Minibinder design against XisI from Cyanophyceae

The surface of XisI that this binder covers runs from the edge of a strand, across a patch of aliphatic and aromatic side chains, to a short helix and tail at the C-terminus. Several glutamates and an arginine lie around the nonpolar area. The binder is a helical protein of 72 residues that meets this surface mainly with its second and third helices. None of these binders has been made or tested; all structures and binding effects are predictions.

Target sequence: MDRLEQYRTEICTVFNQYLKDLPSKEQNETIAICDEKTDNYLLMNVGWNGYQRQHGIFFHLRIIEEKIHIEWNGTEEIVENLIEQGIPESAFIPAFRHPDFRAELAIV

Starting binder sequence: SELEELIKELYKVFKGSQEENWVKMLVKRRLKEIKAKGGKPEGVEAMEESIKKLIKNEIEYKKKQEESELNQ

Modelled complex:
């Protein structure tokens, strides 16, 4: 399995496991959208919390040039779980941060 | 310890931020790497200094981001 197909498979596997582990809520649904045609991978909420509308994408990954761009990181566990499955930390781009601030100092 | 105080400051600075999950994950992973060394002292000081530097840089990044938002 090549690297791109590995990333696609692991992202959708981790998303599905995340959905299975969520507490059930009668008025609120969490939806996983895995679109391999555009390499966009989304988690979104649709529903209600009391009278407040709950609607939005809270986690978004894109695969661009064999890197996984984190466009929105609204969960604590998805990226860490992907790394635990074997995707190197260096494959992730914190795209929610302006490009001028993405550089990190090398660890000696 | 200085490392513990820096971690507290980092978490305070990033609390409620959209980047909170990312910085917490980075720190946890770096601390986990120190534990994986199994108590060998020869790399641990350098790893701790690297983590401190990462945290200081992240705090400085957050300050710059907030200053830029105030100027808009």
């Amino acid at each position: 399995m090549d690297r791109l197909e590995q990333y696609r498979t692991e992202i959708c596997t981790v998303f599905n496991q995340y959905l299975k582990d969520l507490p059930s809520k009668e008025q609120n649904e969490t939806i996983a959208i895995c679109d391999e045609k555009t390499d966009n991978y989304l988690l979104m909420n649709v529903g209600w919390n009391g009278y407040q509308r709950q609607h939005g994408i809270f986690f978004h990954l894109r695969i661009i040039e064999e890197k996984i761009h984190i466009e929105w990181n609204g969960t604590e566990e998805i990226v860490e779980n992907l790394i635990e499955q074997g995707i190197p930390e260096s494959a992730f781009i914190p795209a929610f941060r302006h490009p001028d601030f993405r550089a990190e100092l090398a660890i000696v | 310890s200085e490392l513990e105080e820096l971690i507290k400051e980092l978490y305070k600075v990033f609390k409620g931020s959209q980047e909170e999950n990312w910085v917490k994950m980075l720190v946890k992973r770096r601390l986990k790497e120190i534990k994986a060394k199994g108590g060998k002292p020869e790399g641990v000081e350098a790893m701790e200094e690297s983590i401190k530097k990462l945290i200081k840089n992240e705090i400085e990044y957050k300050k710059k981001q907030e200053e830029s938002e105030l100027n808009q």

At the start, binder Gln18, in the loop before helix 2, rests on target Trp72 and Phe96. On helix 2, Asn21 hydrogen bonds to the target backbone at Asn73 and Thr75, and Trp22 sits among target Ile70, Phe92, Pro94 and Phe96. Binder Met25 covers target Val79, Glu80 and Ile83. Salt bridges join binder Arg29 and Arg30 to target Glu89, and binder Glu19 and Glu58 to target Arg97. Helix 3 lies along target Phe101 and Leu105. Each round edits the current lead, meaning the best design so far, and is compared with it.

The R29Q+Y61F+K64L variant of round 1 probably binds the target worse. Neutral Gln29 gives up the salt bridge to target Glu89 and only grazes Ile83. On helix 3, Phe61 keeps the tyrosine's packing against target Arg97 and Phe101, while Leu64 loses a faint contact with Phe101. The missing charge pair is a plausible cause, though the edits cannot be separated. The starting design remains the current lead.

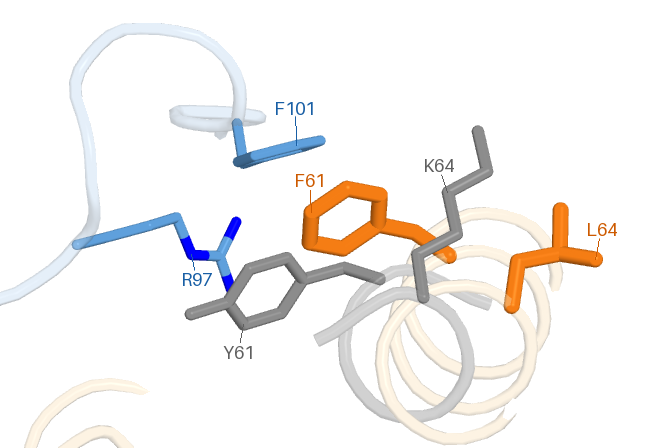
Y61F and K64L beside target Arg97 and Phe101, with old side chains in gray, new ones in orange and target residues in blue. These views use one predicted model apiece and draw its polar contacts as dashes; the text follows the consensus of the predictions, so the two can differ.

In round 2, V23A is likely to be detrimental to binding. Val23 on helix 2 only brushes target Arg97, and alanine makes no lasting contact. Polar contacts appear elsewhere, but binder Trp22 loses its hold on target Phe92. Valine may therefore help position its neighbors, and it stays.

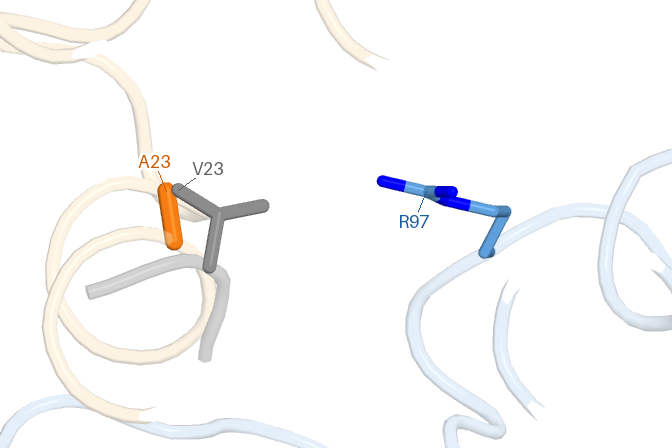
V23A beside target Arg97.

Round 3 examines E19D+M25W+R29Q, and predicted binding is greatly diminished. These helix 2 edits shorten the acid paired with target Arg97, put a bulky ring where methionine met target Val79 and Ile83, and remove a charge facing target Glu89. The variant cannot be placed reliably on the target, so there are no new contacts to show which change matters. It is dropped.

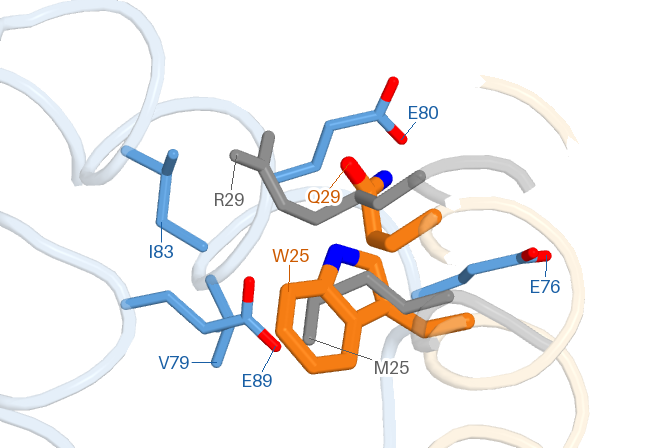
M25W and R29Q with target Glu76, Val79, Glu80, Ile83 and Glu89.

Computationally, the binder carrying R30F in round 4 binds far less favorably than the current lead. Arg30 on helix 2 both pairs with target Glu89 and leans on Ile107. Phenylalanine offers nonpolar surface but no charge, which may explain the loss, although the modelling finds no dependable bound arrangement in which to check this. Arginine is retained.

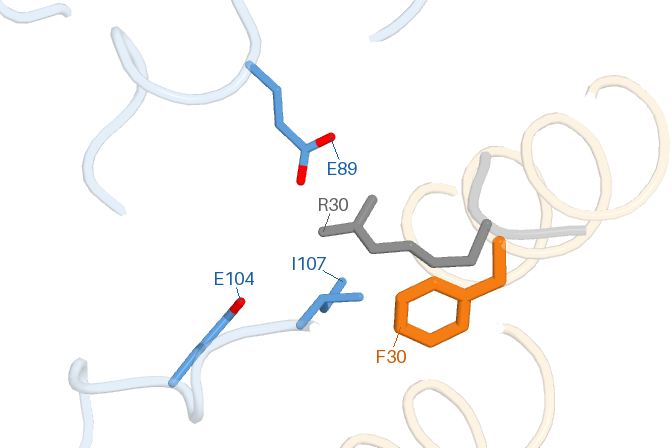
R30F, laid onto the earlier design's pose, with target Glu89, Glu104 and Ile107.

Following V23I in round 5, the complex is predicted to be about equally stable. The extra carbon reaches toward target Leu105, but that contact is as faint as the existing one with Arg97. A slightly larger branched side chain seems to fit without adding useful packing, and the current lead is unchanged.

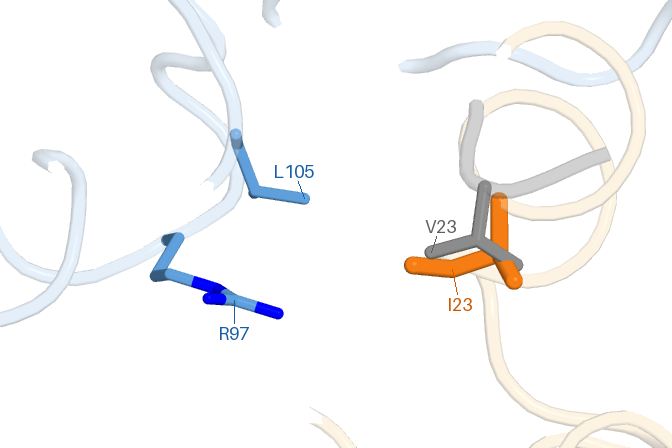
V23I with target Arg97 and Leu105.

The E19M variant of round 6 is expected to bind better. Methionine forfeits the salt bridge to target Arg97 but lies against that residue and Leu105, while keeping contact with Phe96. Elsewhere, binder Gln18 gains a hydrogen bond to the backbone of target Asn73, binder Lys24 pairs with target Glu76, and binder Leu26 meets target Ala106. Together these gains appear to outweigh the lost charge pair. This variant becomes the current lead.

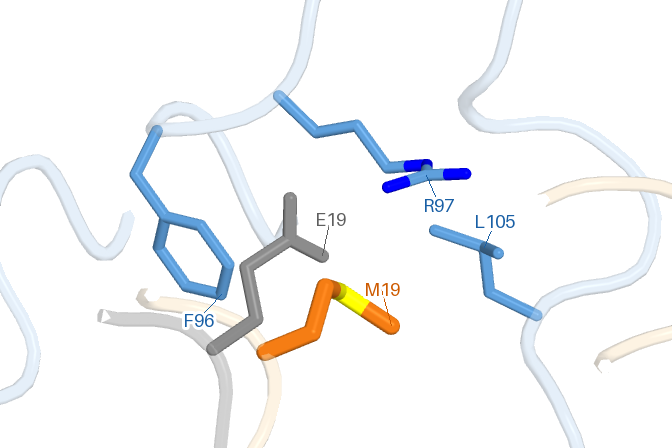
E19M with target Phe96, Arg97 and Leu105.

In round 7, M47L is likely to be beneficial for binding. This helix 3 position trades contact with target Ile107 for Leu105. Binder Leu26 also moves onto Leu105 as binder Met19 leaves it, and binder Arg30 gains hydrogen bonds to the target backbone at Leu105 and Ala106. The shorter, branched leucine may let the target's C-terminal segment settle better against both helices. M47L is carried forward alongside E19M.

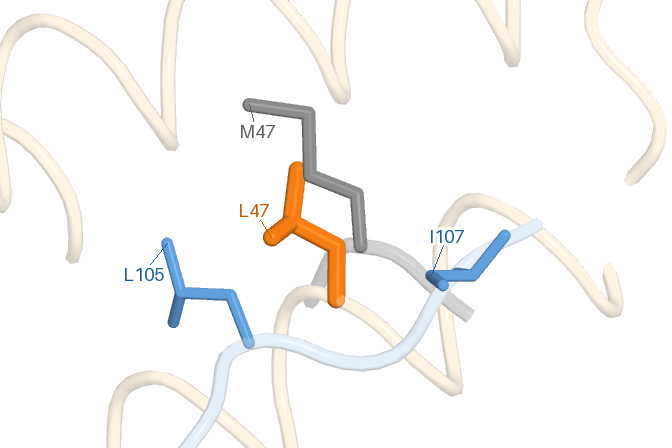
M47L with target Leu105 and Ile107.

Round 8 examines the reversion M19E, which sharply diminishes predicted binding. Glutamate recovers the salt bridge to target Arg97 and still touches Phe96, but lacks methionine's packing on Arg97. Binder Gln18 shifts its hydrogen bond from target Asn73 to Phe96 and stops packing there, and binder Leu26 leaves target Glu89. In this setting the charge pair seems a poor exchange for the packing, so Met19 stays.

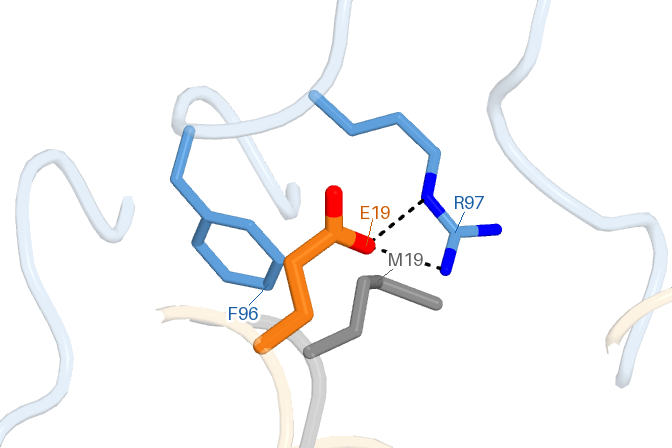
M19E with target Phe96 and Arg97.

In round 9, the binder carrying M25F+R29K+K32L is computed to bind much less favorably. Phe25 keeps target Glu80 and Ile83 but misses Val79. Lys29 touches target Glu89 without arginine's salt bridge or its contact with Ile83, and position 32 stays clear of the target. Binder Trp22 shifts from target Pro94 toward Val79 and Ile83, and binder Asn21 loses its hydrogen bond to Asn73. The edits together seem to unseat helix 2, and none is kept.

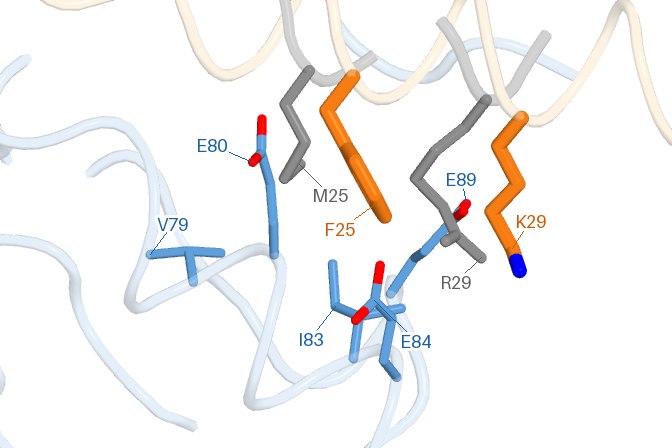
M25F and R29K with target Val79, Glu80, Ile83, Glu84 and Glu89.

Following A46E in round 10, the modelled complex is less stable. Ala46 on helix 3 only skims target Ala106 and Val108, whereas glutamate lies against Val108 and hydrogen bonds to its backbone. However, binder Arg30 loses its bond to target Ala106, binder Leu47 leaves Leu105, and binder Lys37 leaves Val108. The new grip on the tail apparently displaces more useful ones, and alanine is retained.

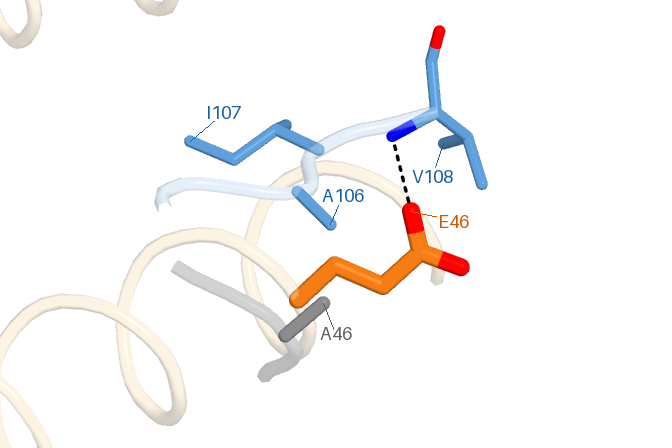
A46E with target Ala106, Ile107 and Val108.

The F14L+M19E+K53F variant of round 11 is predicted to bind better. Glu19 now forms the salt bridge to target Arg97 while also lying against Phe96, Arg97 and Leu105. Leu14 on helix 1 loses a marginal contact with Arg97, and position 53 on helix 3 has no persistent target contact before or after. Binder Trp22 gains target Val79, while binder Leu26 and Arg30 shift from target Leu105 toward Ile107.

Since M19E alone is strongly unfavorable on the same design, F14L, K53F or both must offset it, perhaps by altering how the helices sit together. Their own contacts do not explain the gain. All three edits enter the current lead.

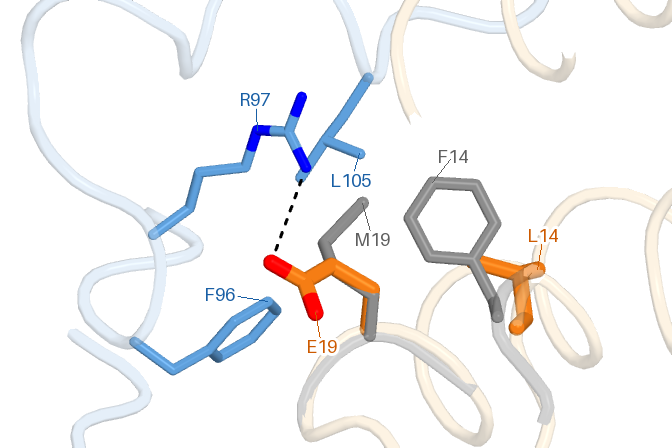
M19E and F14L with target Phe96, Arg97 and Leu105.

In round 12, W22M is likely to be severely detrimental to binding. Methionine still reaches target Ile70 and Phe96 but loses Val79, Phe92 and Pro94. A thin, flexible chain apparently cannot cover the hydrophobic patch as the broad indole ring does. Trp22 is kept.

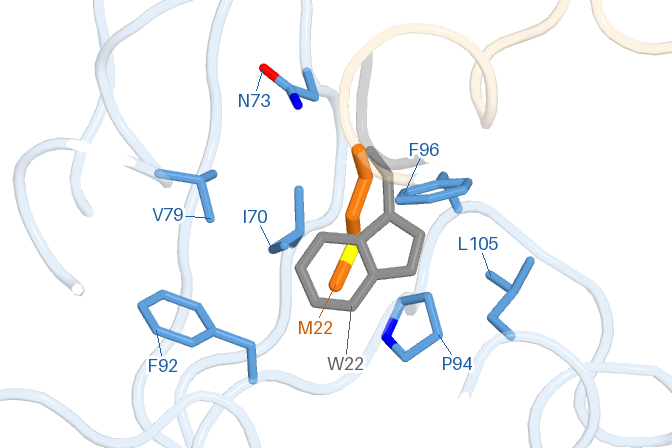
W22M with target Ile70, Val79, Phe92, Pro94 and Phe96.

Round 13 examines V23M+A46S+L54M, and computed binding is greatly diminished. Met23 makes firmer contact with target Leu105 than valine does, while Ser46 loses a light touch on Val108. On helix 3, Leu54 rests on target Leu105 and Ile107, but its methionine replacement only grazes Glu104. Binder Glu19 also loses Leu105, and binder Trp22 loses Pro94. Either crowding at position 23 or lost packing at 54 could contribute, and the set is discarded.

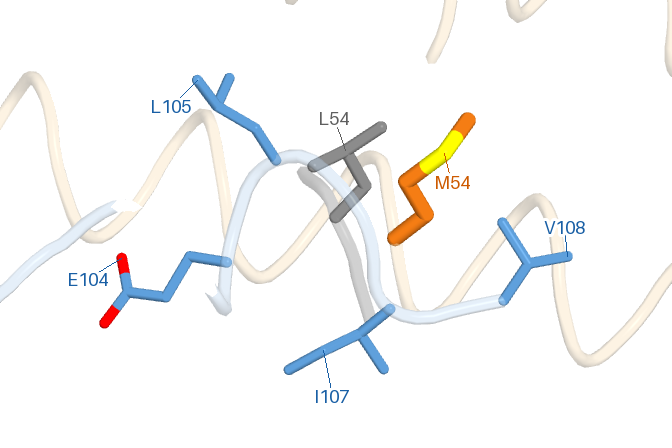
L54M, with the old binder laid onto the new pose, beside target Glu104, Leu105, Ile107 and Val108.

Computationally, the binder carrying N57Y in round 14 binds comparably to the current lead. Both side chains rest on target Glu104 from helix 3, and binder Tyr61 loses its packing against target His98. The larger ring finds no new partner, which may be why it adds nothing. Asn57 stays.

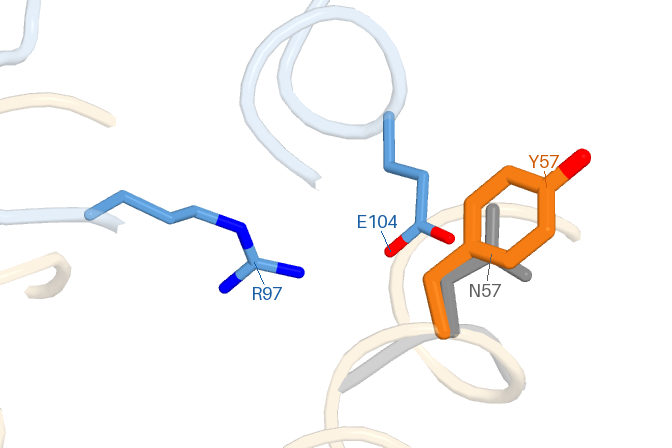
N57Y with target Arg97 and Glu104.

Following A46G+E58K+Y61R in round 15, the complex is expected to be less stable. Lys58 loses the salt bridge to target Arg97. Arg61 pairs with target Glu104, but gives up the tyrosine's contacts with His98 and Phe101 and brings a positive charge close to Arg97. Gly46 still skims target Val108, though glycine generally weakens a helix. A poorer charge match around Arg97 is a reasonable reading, but no edit is isolated and none is adopted.

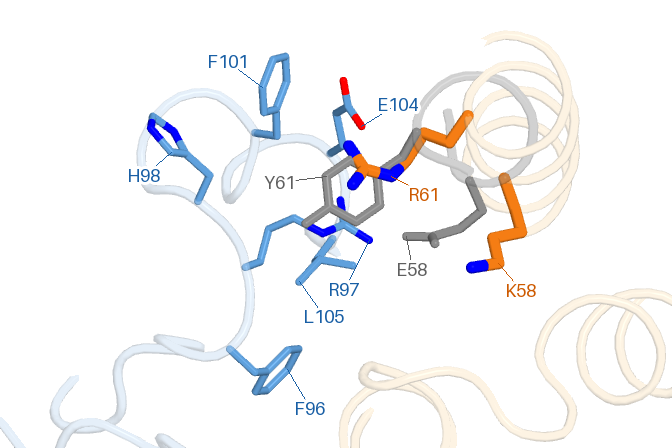
Y61R and E58K with target Arg97, His98, Phe101 and Glu104.

In round 16, V23S is likely to be detrimental to binding. Serine keeps a faint contact with target Leu105 but not with Ile107. Binder Leu26 and Arg30 move toward Leu105, giving up packing and a backbone hydrogen bond, respectively, at Ile107. As with alanine, a smaller side chain here seems to support its neighbors less well, and valine remains.

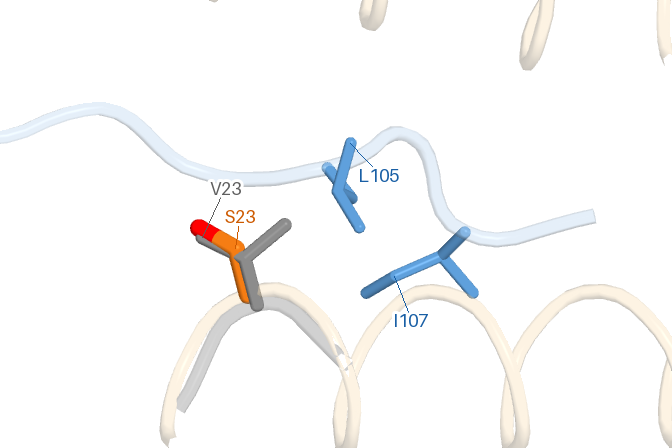
V23S with target Leu105 and Ile107.

The E19A variant of round 17 is predicted to bind about equally well. Alanine touches only target Phe96, losing the salt bridge and the packing against Arg97 and Leu105, and binder Tyr61 stops packing on His98. The contacts do not explain why this costs so little, although alanine's preference for helices may compensate. The current lead keeps Glu19.

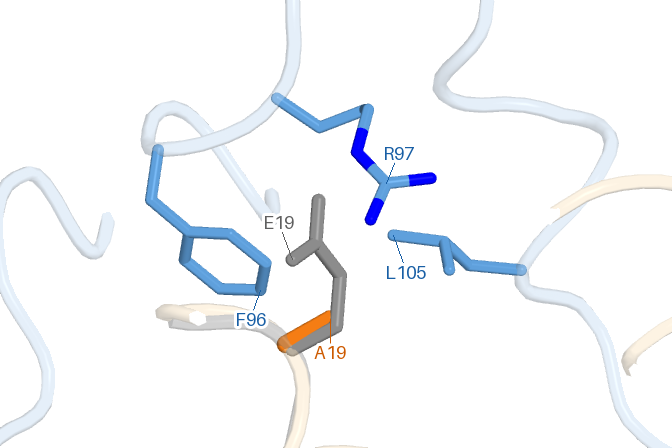
E19A with target Phe96, Arg97 and Leu105.

The best design overall is the one from round 11, with a confidently modelled interface and far better predicted binding than the start. Because position 19 returns to glutamate, its net change is F14L+M47L+K53F.

Final binder sequence: SELEELIKELYKVLKGSQEENWVKMLVKRRLKEIKAKGGKPEGVEALEESIKFLIKNEIEYKKKQEESELNQ

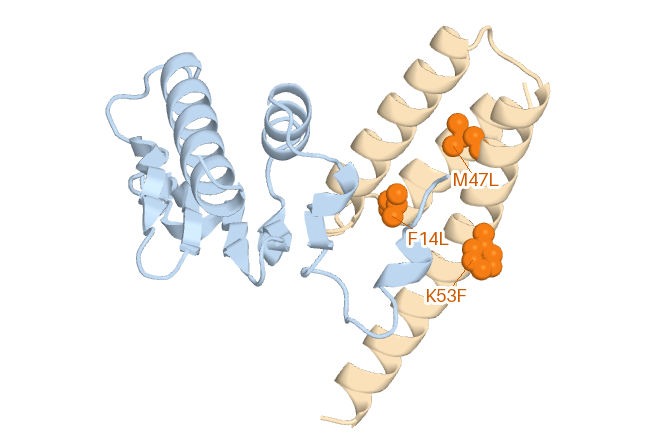
The whole final complex, with the target in pale blue, the binder in pale orange and the side chains that differ from the start as orange spheres.

Against this surface, the predictions favor a broad aromatic anchor at binder position 22, where tryptophan spans target Ile70, Val79, Phe92, Pro94 and Phe96. They also favor arginine at 30, which pairs with target Glu89 and holds the backbone of the tail. Single edits support both choices. Binder Gln18 and Asn21 supply amides that hydrogen bond to the target backbone around Asn73, though neither is tested by an edit. Evidence from combined edits suggests keeping flexible, nonpolar Met25 over target Val79 and Ile83, Arg29 against Glu89, Leu54 on Leu105 and Ile107, acidic Glu58 opposite Arg97, and aromatic Tyr61 beside His98 and Phe101.

Behind these contacts, the predictions favor valine or isoleucine at binder position 23, leucine at 47, and Leu14 and Phe53 taken together. These residues make little direct contact in the final complex, so they may act by positioning others. Position 19 depends on its surroundings: methionine is preferred to glutamate before F14L and K53F, while glutamate and alanine do about equally well afterward. The predictions argue against shrinking Trp22 or Val23, removing the arginines facing target Glu89, placing positive charge beside target Arg97, and adding a contact with the tail, as binder Glu46 does, at the expense of those already there.